Shaping an antibody against FtsQ/DivIB

An asparagine sits in a loop just ahead of an extended strand in the cell division protein FtsQ/DivIB from Acidithiobacillus. Together with a neighbouring helical surface, this loop and strand form the site for an antibody Fv.

Target: RSGQTRLTVNIKPYTPVARWLGGAGQMVDAQGKVFSVPPAQVPNGLPNLAGPADSGSQLLAQLAKFNSIVAPLGLKVVSLQEDQRGGWRCILNNQVRLLLGSEDVIPALKRWVAIAPQVKEYLVAGATMDLRYTNGFAVAMPSATTVNSQ

Starting design: VH: EVQLVESGGGVVQPGGSLRLSCAASGFTSKPNVDHWVRQAPGKGLEWVSVIIGPGGITYYADSVKGRFSISRDDSKNSLYLQMNSLRTEDTALYYCAKPTPRRDGILIFFFFALEVWGQGTTVTVSS VL: QSVLTQPPSASGTPGQRVTISCSGSSSKIGRLAINWYQQLPGTAPKLLIYSDNERPSGVPDRFSGSKSGTSASLAISGLQSEDEADYYCAALVNLFGIVFGGGTKLTVL

Co-folded model of the target and the binder:
């Protein structure tokens, strides 16, 4: 509006449902398509997704599954990551980190949710729940420096 | 060290009921994940049931589902197995067993690596 | 439902190495953590090996576990007469269920 007569405006709204942590201003729509917006237009409060190229729909599907499984604890996923080898990890809204690995991820998460009410003292910001154990899960407590970070 | 002692076994007719108890003594730590495992005379081990915490989630072997009910009383540190509609094939020595966490700087919560066992209590179902 | 298969018996002489196998459906045992239990005559089972190859405190290092392909194995080296027992493999199935193998009776000659 600063006097330019050839500004093209995209009037078809994109509905971002997540951020894509592959570059500044990248977003994901409900169909899993990655698109870019100017950094000043990035909405607050969306979950962060990171994964291999063209995996947006895959991450959204997994995000929905994880959210449904952790919801009985009053929790939700705020960051979800898939590495190049298919390993999953996430951060919950209480800032607990989950390491899920690549195999039997959903059963491992369900087992963790069943046990978590009995070990609430370990569900603190910066704690890591390593669910890659097939016999159970491990807890690593945060360092003093990590406890106060987002 | 945790010790487990089962009780409540006995002789019962088919269709009858029994309630088994397992009292834990010594140091126990959360999470409580408690199992029943049985062994018929001259046979192998058969997993029966698990409970995760008081009033918690329960799972049963298909052979006992609908007839057995596992429960726990944290105030008495006791595990129970209510056995209804008993059959001759339920004749066995019944063990309670539980996993324990690892201590070496990593806190690991086990569900089925059963490190602590009781001595068992005998259930005989015969007409 | 998963089934774990063990040979019904095994034997050896003192000082020898004996292995006991545990097999299941081809692809499933590779993804299962295998535990091993020893049951001496007239006693409760004792956890011998967990997570395929880990020993609890107090278990001698002559007991070892391994898993390869579709089979798990318990190995006992330096066989002793007190090793005469029944041995069971076990795995987690479903969320919290356990399946035991049929057991192997080890005789020390």
């Amino acid at each position: 509006r600063s006097g330019q007569t050839r500004l093209t405006v995209n009037i078809k709204p994109y509905t971002p449902v997540a951020r894509w942590l592959g570059g500044a201003g990248q977003m994901v729509d409900a169909q899993g398509k990655v698109f870019s917006v100017p950094p000043a237009q990035v909405p607050n409060g969306l979950p962060n997704l990171a994964g291999p190229a063209d995996s947006g729909s895959q991450l959204l599907a997994q995000l929905a599954k994880f959210n449904s499984i952790v919801a009985p604890l009053g929790l939700k996923v705020v960051s979800l990551q898939e590495d190049q080898r298919g390993g999953w990890r996430c951060i919950l809204n209480n800032q607990v980190r989950l390491l899920l690995g690549s195999e039997d991820v959903i059963p491992a998460l369900k087992r963790w949710v069943a046990i978590a009410p009995q070990v609430k003292e370990y569900l603190v910001a910066g704690a890591t729940m390593d669910l890659r154990y097939t016999n159970g899960f491990a807890v690593a407590m945060p360092s003093a420096t990590t406890v106060n970070s987002q | 060290e945790v010790q487990l002692v089962e009780s409540g076994g006995g002789v019962v007719q088919p269709g009858g009921s029994l309630r088994l108890s397992c009292a834990a003594s010594g140091f126990t730590s959360k999470p409580n994940v408690d199992h029943w495992v049985r062994q018929a005379p001259g046979k192998g081990l058969e997993w029966v049931s698990v409970i995760i915490g008081p009033g918690g989630i329960t799972y049963y072997a298909d052979s006992v589902k609908g007839r057995f009910s596992i429960s726990r009383d944290d105030s008495k540190n006791s595990l129970y197995l209510q056995m209804n509609s008993l059959r001759t094939e339920d004749t066995a020595l019944y063990y309670c067993a539980k996993p324990t966490p690892r201590r070496d700087g990593i806190l690991i919560f086990f569900f089925f690596a059963l490190e602590v066992w009781g001595q068992g209590t005998t259930v005989t179902v015969s007409s | 439902q998963s089934v774990l298969t063990q040979p019904p018996s095994a034997s050896g002489t003192p000082g020898q190495r004996v292995t006991i196998s545990c097999s299941g459906s081809s692809s499933k045992i590779g993804r299962l953590a295998i535990n091993w239990y020893q049951q001496l005559p007239g006693t409760a089972p004792k956890l011998l090996i967990y997570s395929d190859n880990e020993r609890p405190s107090g278990v001698p290092d002559r007991f070892s576990g391994s898993k390869s392909g579709t089979s798990a194995s318990l190995a006992i080296s330096g066989l002793q007469s007190e090793d005469e027992a029944d041995y069971y493999c076990a795995a987690l199935v479903n969320l919290f269920g356990i399946v035991f193998g049929g057991g192997t009776k080890l005789t020390v000659l």

All structures and outcomes here come from computation, not from measured binding. Numbering is sequential along each chain. Antibody residues carry VH or VL; all others are the target's.

In the starting model, CDR-H3 runs beside the strand, making backbone hydrogen bonds to Asn135, Phe137 and Val139. CDR-H1, CDR-H2 and CDR-L3 meet the helical surface. Each step modifies the best design so far.

Problem: VL tyrosine 50, a framework residue, grazes Asn135, while VL leucine 95 in CDR-L3 rests against Pro107, Lys110 and Arg111. Would you keep or drop a variant changing VL tyrosine 50 to proline and VL leucine 95 to valine?

Solution: Either way; predicted binding hardly shifts, and the starting design stays. VL Pro50 gains a backbone hydrogen bond to Asn135. The shorter VL Val95 packs only against Lys110 but adds a backbone hydrogen bond to Arg111. Gains and losses may cancel.

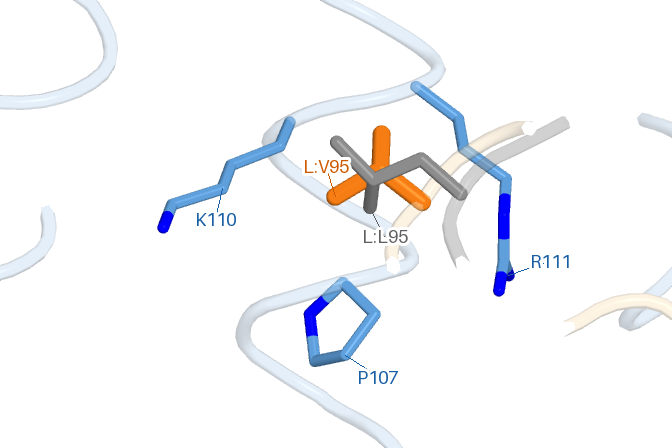
VL leucine 95 to valine beside Pro107, Lys110 and Arg111, with the old side chain gray, the new one orange and target residues blue. Only one of the repeated predictions is pictured each time, with dashes for its possible hydrogen bonds; the text goes by what most predictions agree on, which may be fewer bonds.

Problem: VH phenylalanine 109 in CDR-H3 lies against Val119, Tyr122, Phe137 and Val139, bonding to the Phe137 backbone. VL asparagine 35 in CDR-L1 brushes Asn135. Which way do VH phenylalanine 109 to aspartate and VL asparagine 35 to glycine push binding?

Solution: Sharply downward in the prediction, with no reliable binding pose. Burying a charge among greasy side chains is the likely cost, though the glycine may contribute.

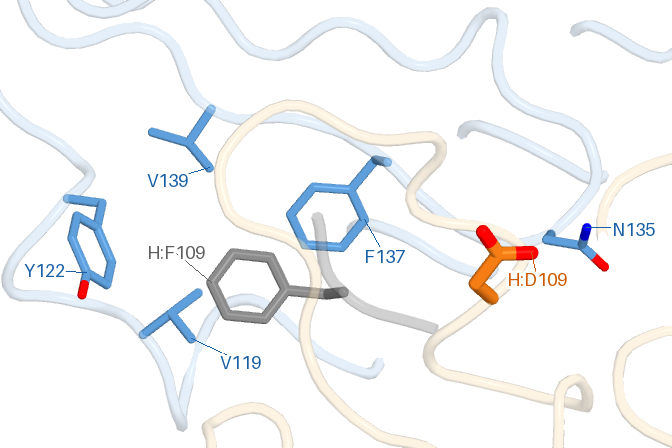
VH phenylalanine 109 to aspartate, overlaid on the earlier pose near Val119, Tyr122, Phe137 and Val139.

Problem: VH proline 31 in CDR-H1 nestles against Ile115, Gln118 and Val119. VL arginine 31 in CDR-L1 skims Glu103, Asp104 and Thr134. Are VH proline 31 to serine and VL arginine 31 to leucine a predicted improvement?

Solution: No, a large setback, and the antibody cannot be placed confidently. Serine gives up a rigid, nonpolar ring, and leucine removes a positive charge near two acids. Either could matter.

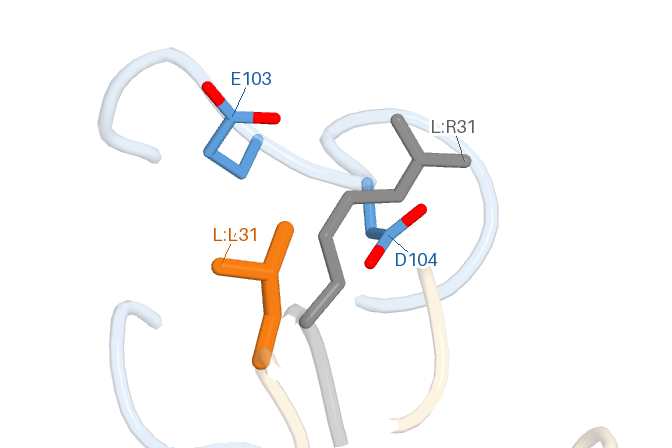
VL arginine 31 to leucine near Glu103 and Asp104.

Problem: Two other CDR-H3 rings lean on Asn135. Evaluate VH phenylalanine 110 to tyrosine with VH phenylalanine 112 to tyrosine: better, worse or equivalent?

Solution: A worse binder, as modelled. Both tyrosines still lean on Asn135, so the contacts do not explain the decline.

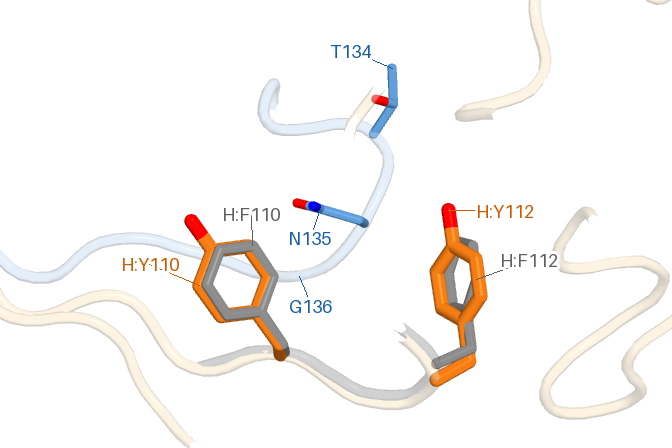
VH phenylalanines 110 and 112 to tyrosine beside Thr134, Asn135 and Gly136.

Problem: VH valine 33 in CDR-H1 just reaches Ile115, and VH phenylalanine 110 contacts Asn135. Are VH valine 33 to arginine and VH phenylalanine 110 to arginine a gain or a loss?

Solution: A heavy predicted loss, leaving no trustworthy pose. Two long, charged side chains probably suit this largely nonpolar region poorly, particularly with Arg111 nearby.

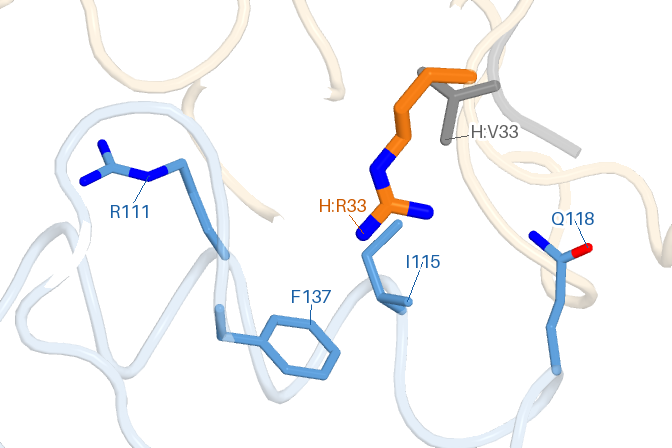
VH valine 33 to arginine, overlaid on the earlier pose near Arg111, Ile115, Gln118 and Phe137.

Problem: VH glycine 53 in CDR-H2 grazes Gln118, and VH phenylalanine 112 meets Asn135. Imagine changing VH glycine 53 to leucine and VH phenylalanine 112 to tyrosine. How would affinity compare?

Solution: Expected affinity is far lower, and no convincing pose emerges. The loop may need glycine's flexibility, but the tyrosine has already appeared in a losing pair.

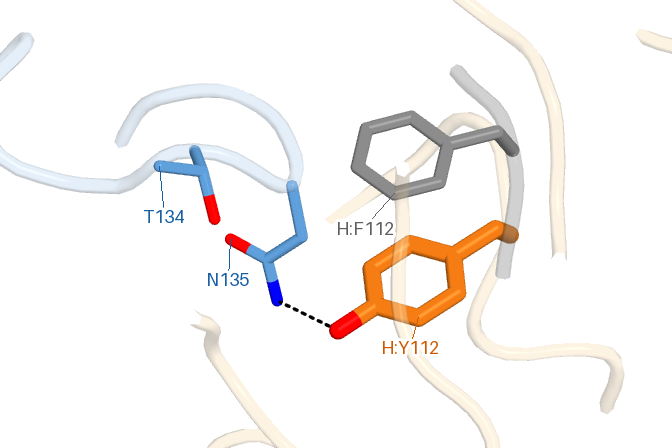
VH phenylalanine 112 to tyrosine near Thr134 and Asn135.

Problem: VH phenylalanine 111 in CDR-H3 sits among Arg111, Ile115, Asn135, Gly136 and Phe137, bonding to the Asn135 backbone. VL leucine 95 covers Pro107, Lys110 and Arg111. Keep or drop VH phenylalanine 111 to proline with VL leucine 95 to aspartate?

Solution: Drop them; predicted binding suffers badly and the pose becomes uncertain. Proline lacks both the aromatic ring and a backbone hydrogen donor, while aspartate probably forfeits nonpolar packing.

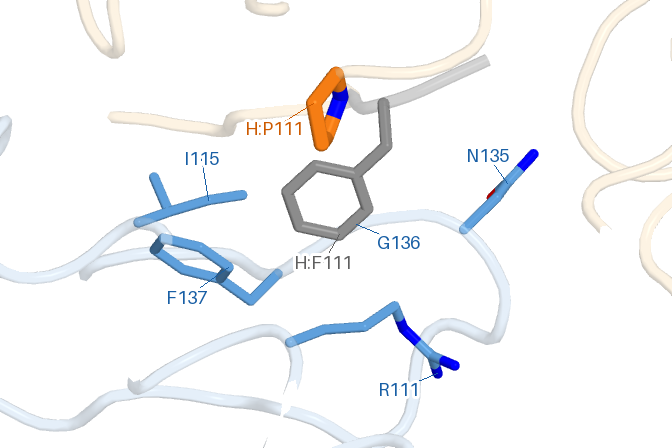
VH phenylalanine 111 to proline among Arg111, Ile115, Asn135 and Phe137.

Problem: Consider again the pocket between Ile115 and Phe137, and the light contact at Gln118. Which way do VH phenylalanine 111 to isoleucine and VH glycine 53 to valine, their respective partners, push binding?

Solution: Steeply downward in the model, with no dependable pose. Isoleucine may fill the pocket poorly in this loop arrangement, or valine may strain CDR-H2.

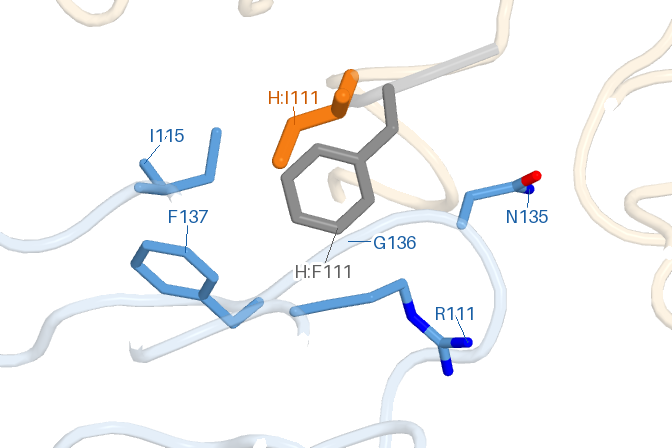
VH phenylalanine 111 to isoleucine, overlaid on the earlier pose near Arg111, Ile115, Asn135 and Phe137.

Problem: VH valine 33 grazes Ile115. VH leucine 107 in CDR-H3 contacts Tyr122 and Val139 and bonds to the Val139 backbone. Are VH valine 33 to leucine and VH leucine 107 to arginine a predicted improvement?

Solution: Yes, and both are carried forward. The longer VH Leu33 settles against Ile115, and VH Arg107 lies against Ala140. VH Ile108 inherits the Tyr122 contact and the Val139 bond, while VH Phe109 leaves Phe137 for Ala138 and VH Phe110 leaves Asn135. CDR-H3 appears to slide one residue along the strand. Either replacement, or both, could account for the gain.

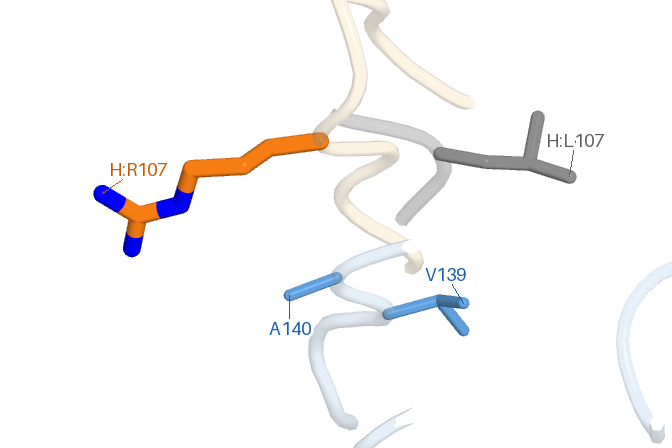
VH leucine 107 to arginine near Val139 and Ala140, with the old binder overlaid on the new pose.

Problem: VH arginine 107 now meets Ala140, and VL phenylalanine 96 in CDR-L3 covers Arg111, Ala114 and Ile115. Evaluate VH arginine 107 to isoleucine with VL phenylalanine 96 to tyrosine.

Solution: A much worse binder, by prediction. The pose shifts: VH Ile107 takes back Tyr122 and the Val139 bond, and VH Phe109 returns to Val119 and Tyr122. VL Tyr96 retains only Arg111. A greasy residue at VH 107 seems to favor the earlier alignment, and the new hydroxyl may also disturb helix packing.

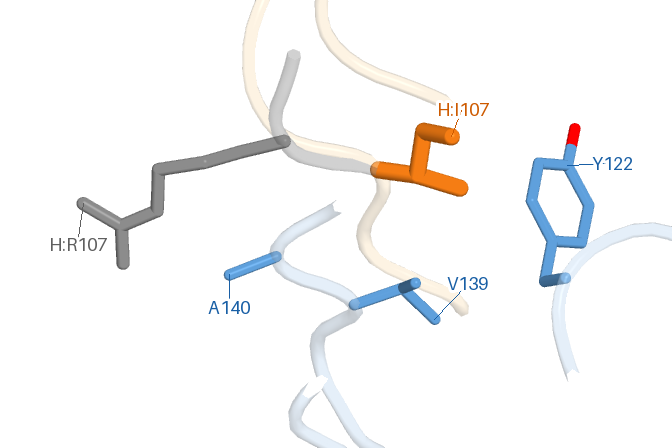
VH arginine 107 to isoleucine near Tyr122, Val139 and Ala140.

Problem: VH leucine 33 rests against Ile115, and VH glycine 53 skims Gln118. Are VH leucine 33 to phenylalanine and VH glycine 53 to tyrosine a gain or a loss?

Solution: A predicted loss. Both rings make only glancing contact. Despite new contacts elsewhere, VH Pro31 loses Ile115, VH Asn32 its Gln118 bond, and VH Phe110 its hold on Val119. The extra bulk probably unseats neighbouring residues.

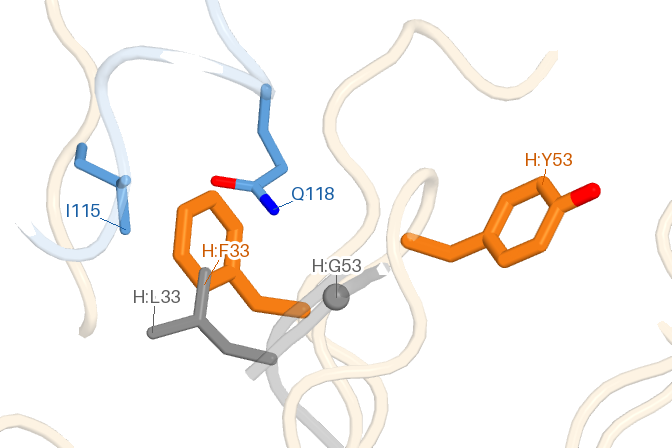
VH leucine 33 to phenylalanine and VH glycine 53 to tyrosine beside Ile115 and Gln118.

Problem: VH asparagine 32 in CDR-H1 makes a backbone hydrogen bond to Gln118, and VL leucine 32 in CDR-L1 brushes Thr134. Imagine VH asparagine 32 to aspartate with VL leucine 32 to tryptophan. How would affinity compare?

Solution: Computed affinity is comparable, so neither is adopted. The bond survives, plausibly because it relies on backbone, and the tryptophan stays peripheral. VH Pro54 loses Gln118 with little apparent cost.

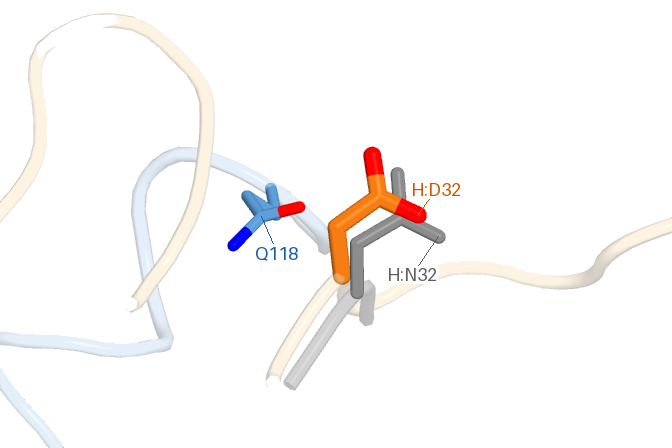
VH asparagine 32 to aspartate beside Gln118.

Problem: VH proline 31 fits against Ile115, Gln118 and Val119, and VH arginine 107 against Ala140. Keep or drop VH proline 31 to alanine with VH arginine 107 to glutamine?

Solution: Drop them; modelled binding suffers. VH Ala31 scarcely reaches its three partners, and VH Gln107 meets Ala138 instead. Thinner helix packing is a plausible cause, although the glutamine cannot be excluded.

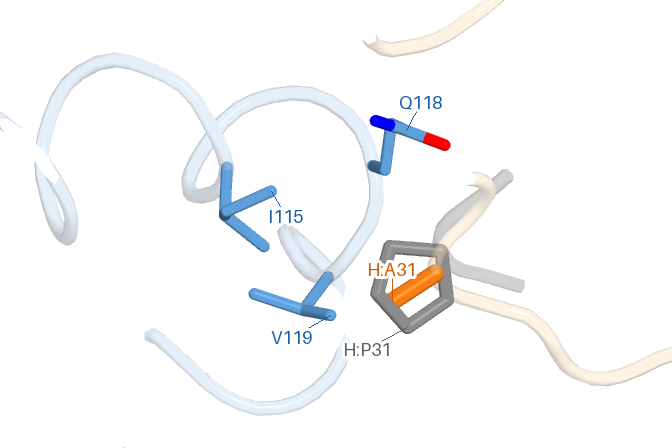
VH proline 31 to alanine near Ile115, Gln118 and Val119.

Problem: VH isoleucine 108 contacts Tyr122 and bonds to the Val139 backbone. VH phenylalanine 111 now lies against Tyr133 and Asn135. Which way do VH isoleucine 108 to threonine and VH phenylalanine 111 to serine push binding?

Solution: Upward in the prediction, and both join the best design so far. VH Thr108 loses Tyr122 but keeps the backbone bond, consistent with threonine's liking for strands. VH Ser111 only brushes Asn135 and Gly136, while VH Phe109 spreads onto Tyr133, Asn135 and Gly136. Having left its original pocket, the ring at VH 111 may have become dispensable, its removal making room for VH Phe109.

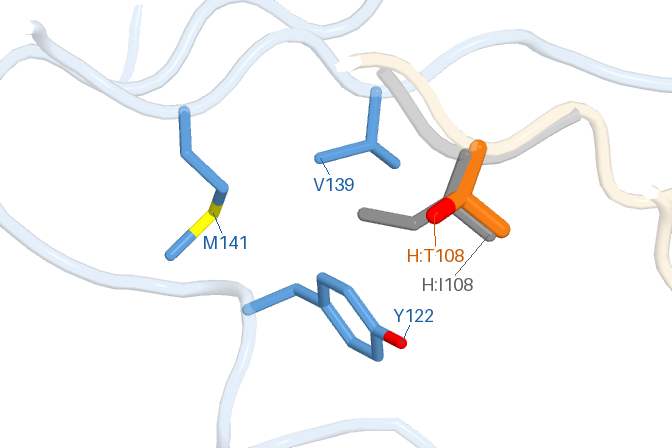
VH isoleucine 108 to threonine near Tyr122, Val139 and Met141.

Problem: VH proline 31 still meets Ile115, Gln118 and Val119, and VH glycine 53 grazes Gln118. Are VH proline 31 to lysine and VH glycine 53 to asparagine a predicted improvement?

Solution: No, a step backward. VH Lys31 contacts Gln118, bonds to its backbone and forms a salt bridge with Glu121. VH Asn53 adds a backbone hydrogen bond to Gln118. These polar gains apparently fail to repay the packing lost at Ile115 and Val119, or the loss of glycine.

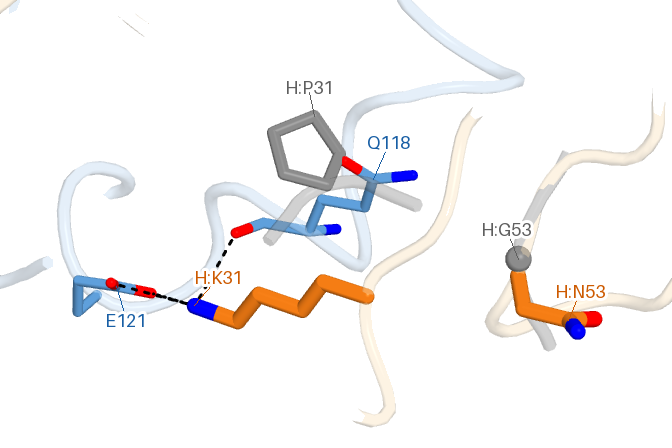
VH proline 31 to lysine and VH glycine 53 to asparagine near Gln118 and Glu121, with the old binder overlaid on the new pose.

Problem: VH lysine 30 in CDR-H1 and VH glycine 53 both skim Gln118. Evaluate VH lysine 30 to serine with VH glycine 53 to asparagine.

Solution: A worse binder, as computed. VH Ser30 remains marginal and VH Asn53 again bonds to Gln118, but VH Ile106 loses its backbone bond with Met141. A local change may be loosening the distant strand pairing.

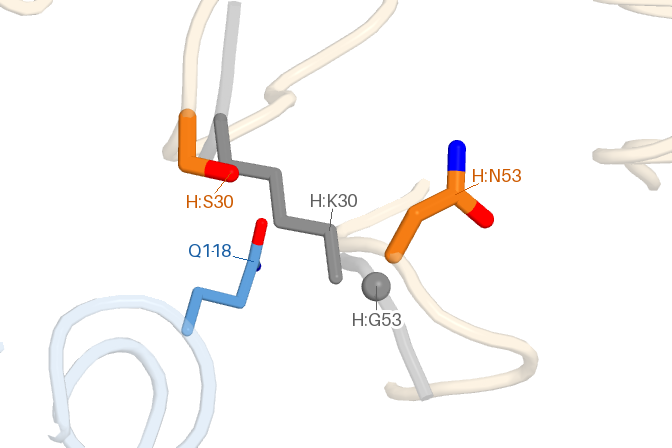
VH lysine 30 to serine and VH glycine 53 to asparagine beside Gln118.

Problem: VH proline 31 touches Ile115, Gln118 and Val119, whereas VL glutamate 54 in CDR-L2 has no lasting target contact. Are VH proline 31 to lysine and VL glutamate 54 to asparagine a gain or a loss?

Solution: A large predicted loss. VH Lys31 holds only Gln118, and VL Asn54 stays clear of the target. VH Arg107 gains a salt bridge with Asp130, but the Met141 bond and the contact of VH Phe109 with Asn135 disappear. Losing proline's packing again looks costly, though its effect is never isolated.

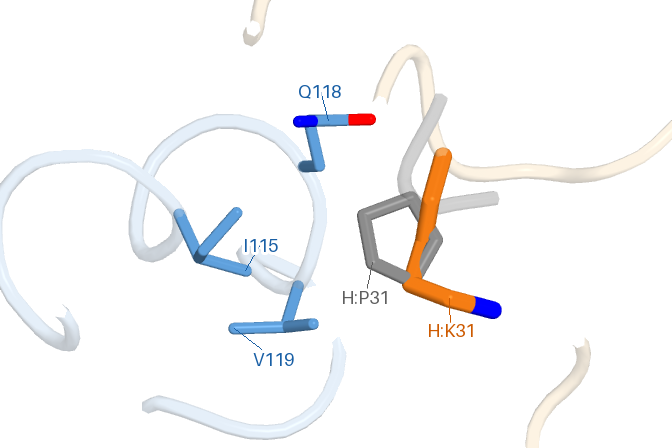
VH proline 31 to lysine near Ile115, Gln118 and Val119.

The best design overall carries VH valine 33 to leucine, VH leucine 107 to arginine, VH isoleucine 108 to threonine and VH phenylalanine 111 to serine. It is predicted to bind far better than the start, with a confidently modelled interface.

Final design: VH: EVQLVESGGGVVQPGGSLRLSCAASGFTSKPNLDHWVRQAPGKGLEWVSVIIGPGGITYYADSVKGRFSISRDDSKNSLYLQMNSLRTEDTALYYCAKPTPRRDGIRTFFSFALEVWGQGTTVTVSS VL: QSVLTQPPSASGTPGQRVTISCSGSSSKIGRLAINWYQQLPGTAPKLLIYSDNERPSGVPDRFSGSKSGTSASLAISGLQSEDEADYYCAALVNLFGIVFGGGTKLTVL

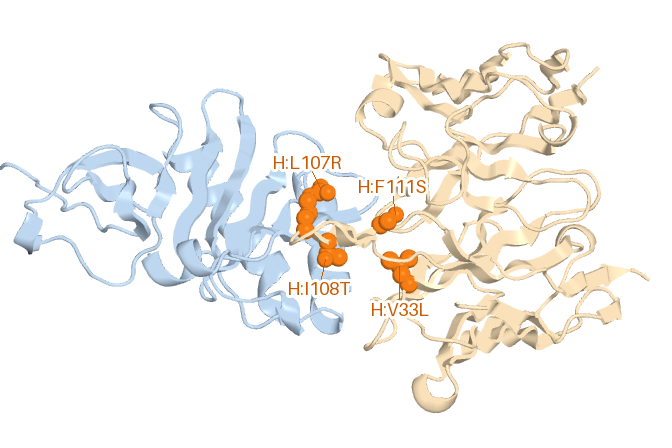
The whole final complex, with the target pale blue, the binder pale orange and side chains that differ from the start as orange spheres.

The predictions favor a CDR-H3 that pairs with the target's strand, here through backbone bonds from VH Ile106, Thr108, Phe110 and Phe112 to Met141, Val139, Phe137 and Asn135, respectively. Two hydrophobic sites suit aromatic rings: VH Phe110 meets Val119, Tyr122, Phe137 and Val139, and VH Phe112 sits among Arg111, Ile115 and Phe137. VH Phe109 covers Tyr133 and the adjoining strand, with a small residue at VH 111 and an arginine at VH 107 that hydrogen-bonds to Tyr133.

On the helical surface, the models favor nonpolar side chains: proline at VH 31, leucine at VH 33 and VL 95, and phenylalanine at VL 96. Polar partners suit the margins, where VL Arg31 pairs with Glu103 and Asp104, and VL Ser51 with Asn135.

The predictions discourage charge or proline at the pocket-filling positions, and trading close packing for extra polar bonds. Every variant replacing VH Pro31 or VH Gly53 fares worse, though always alongside another replacement. Above all, judge a CDR-H3 residue by where it currently sits, since a slide along the strand changes what each position needs.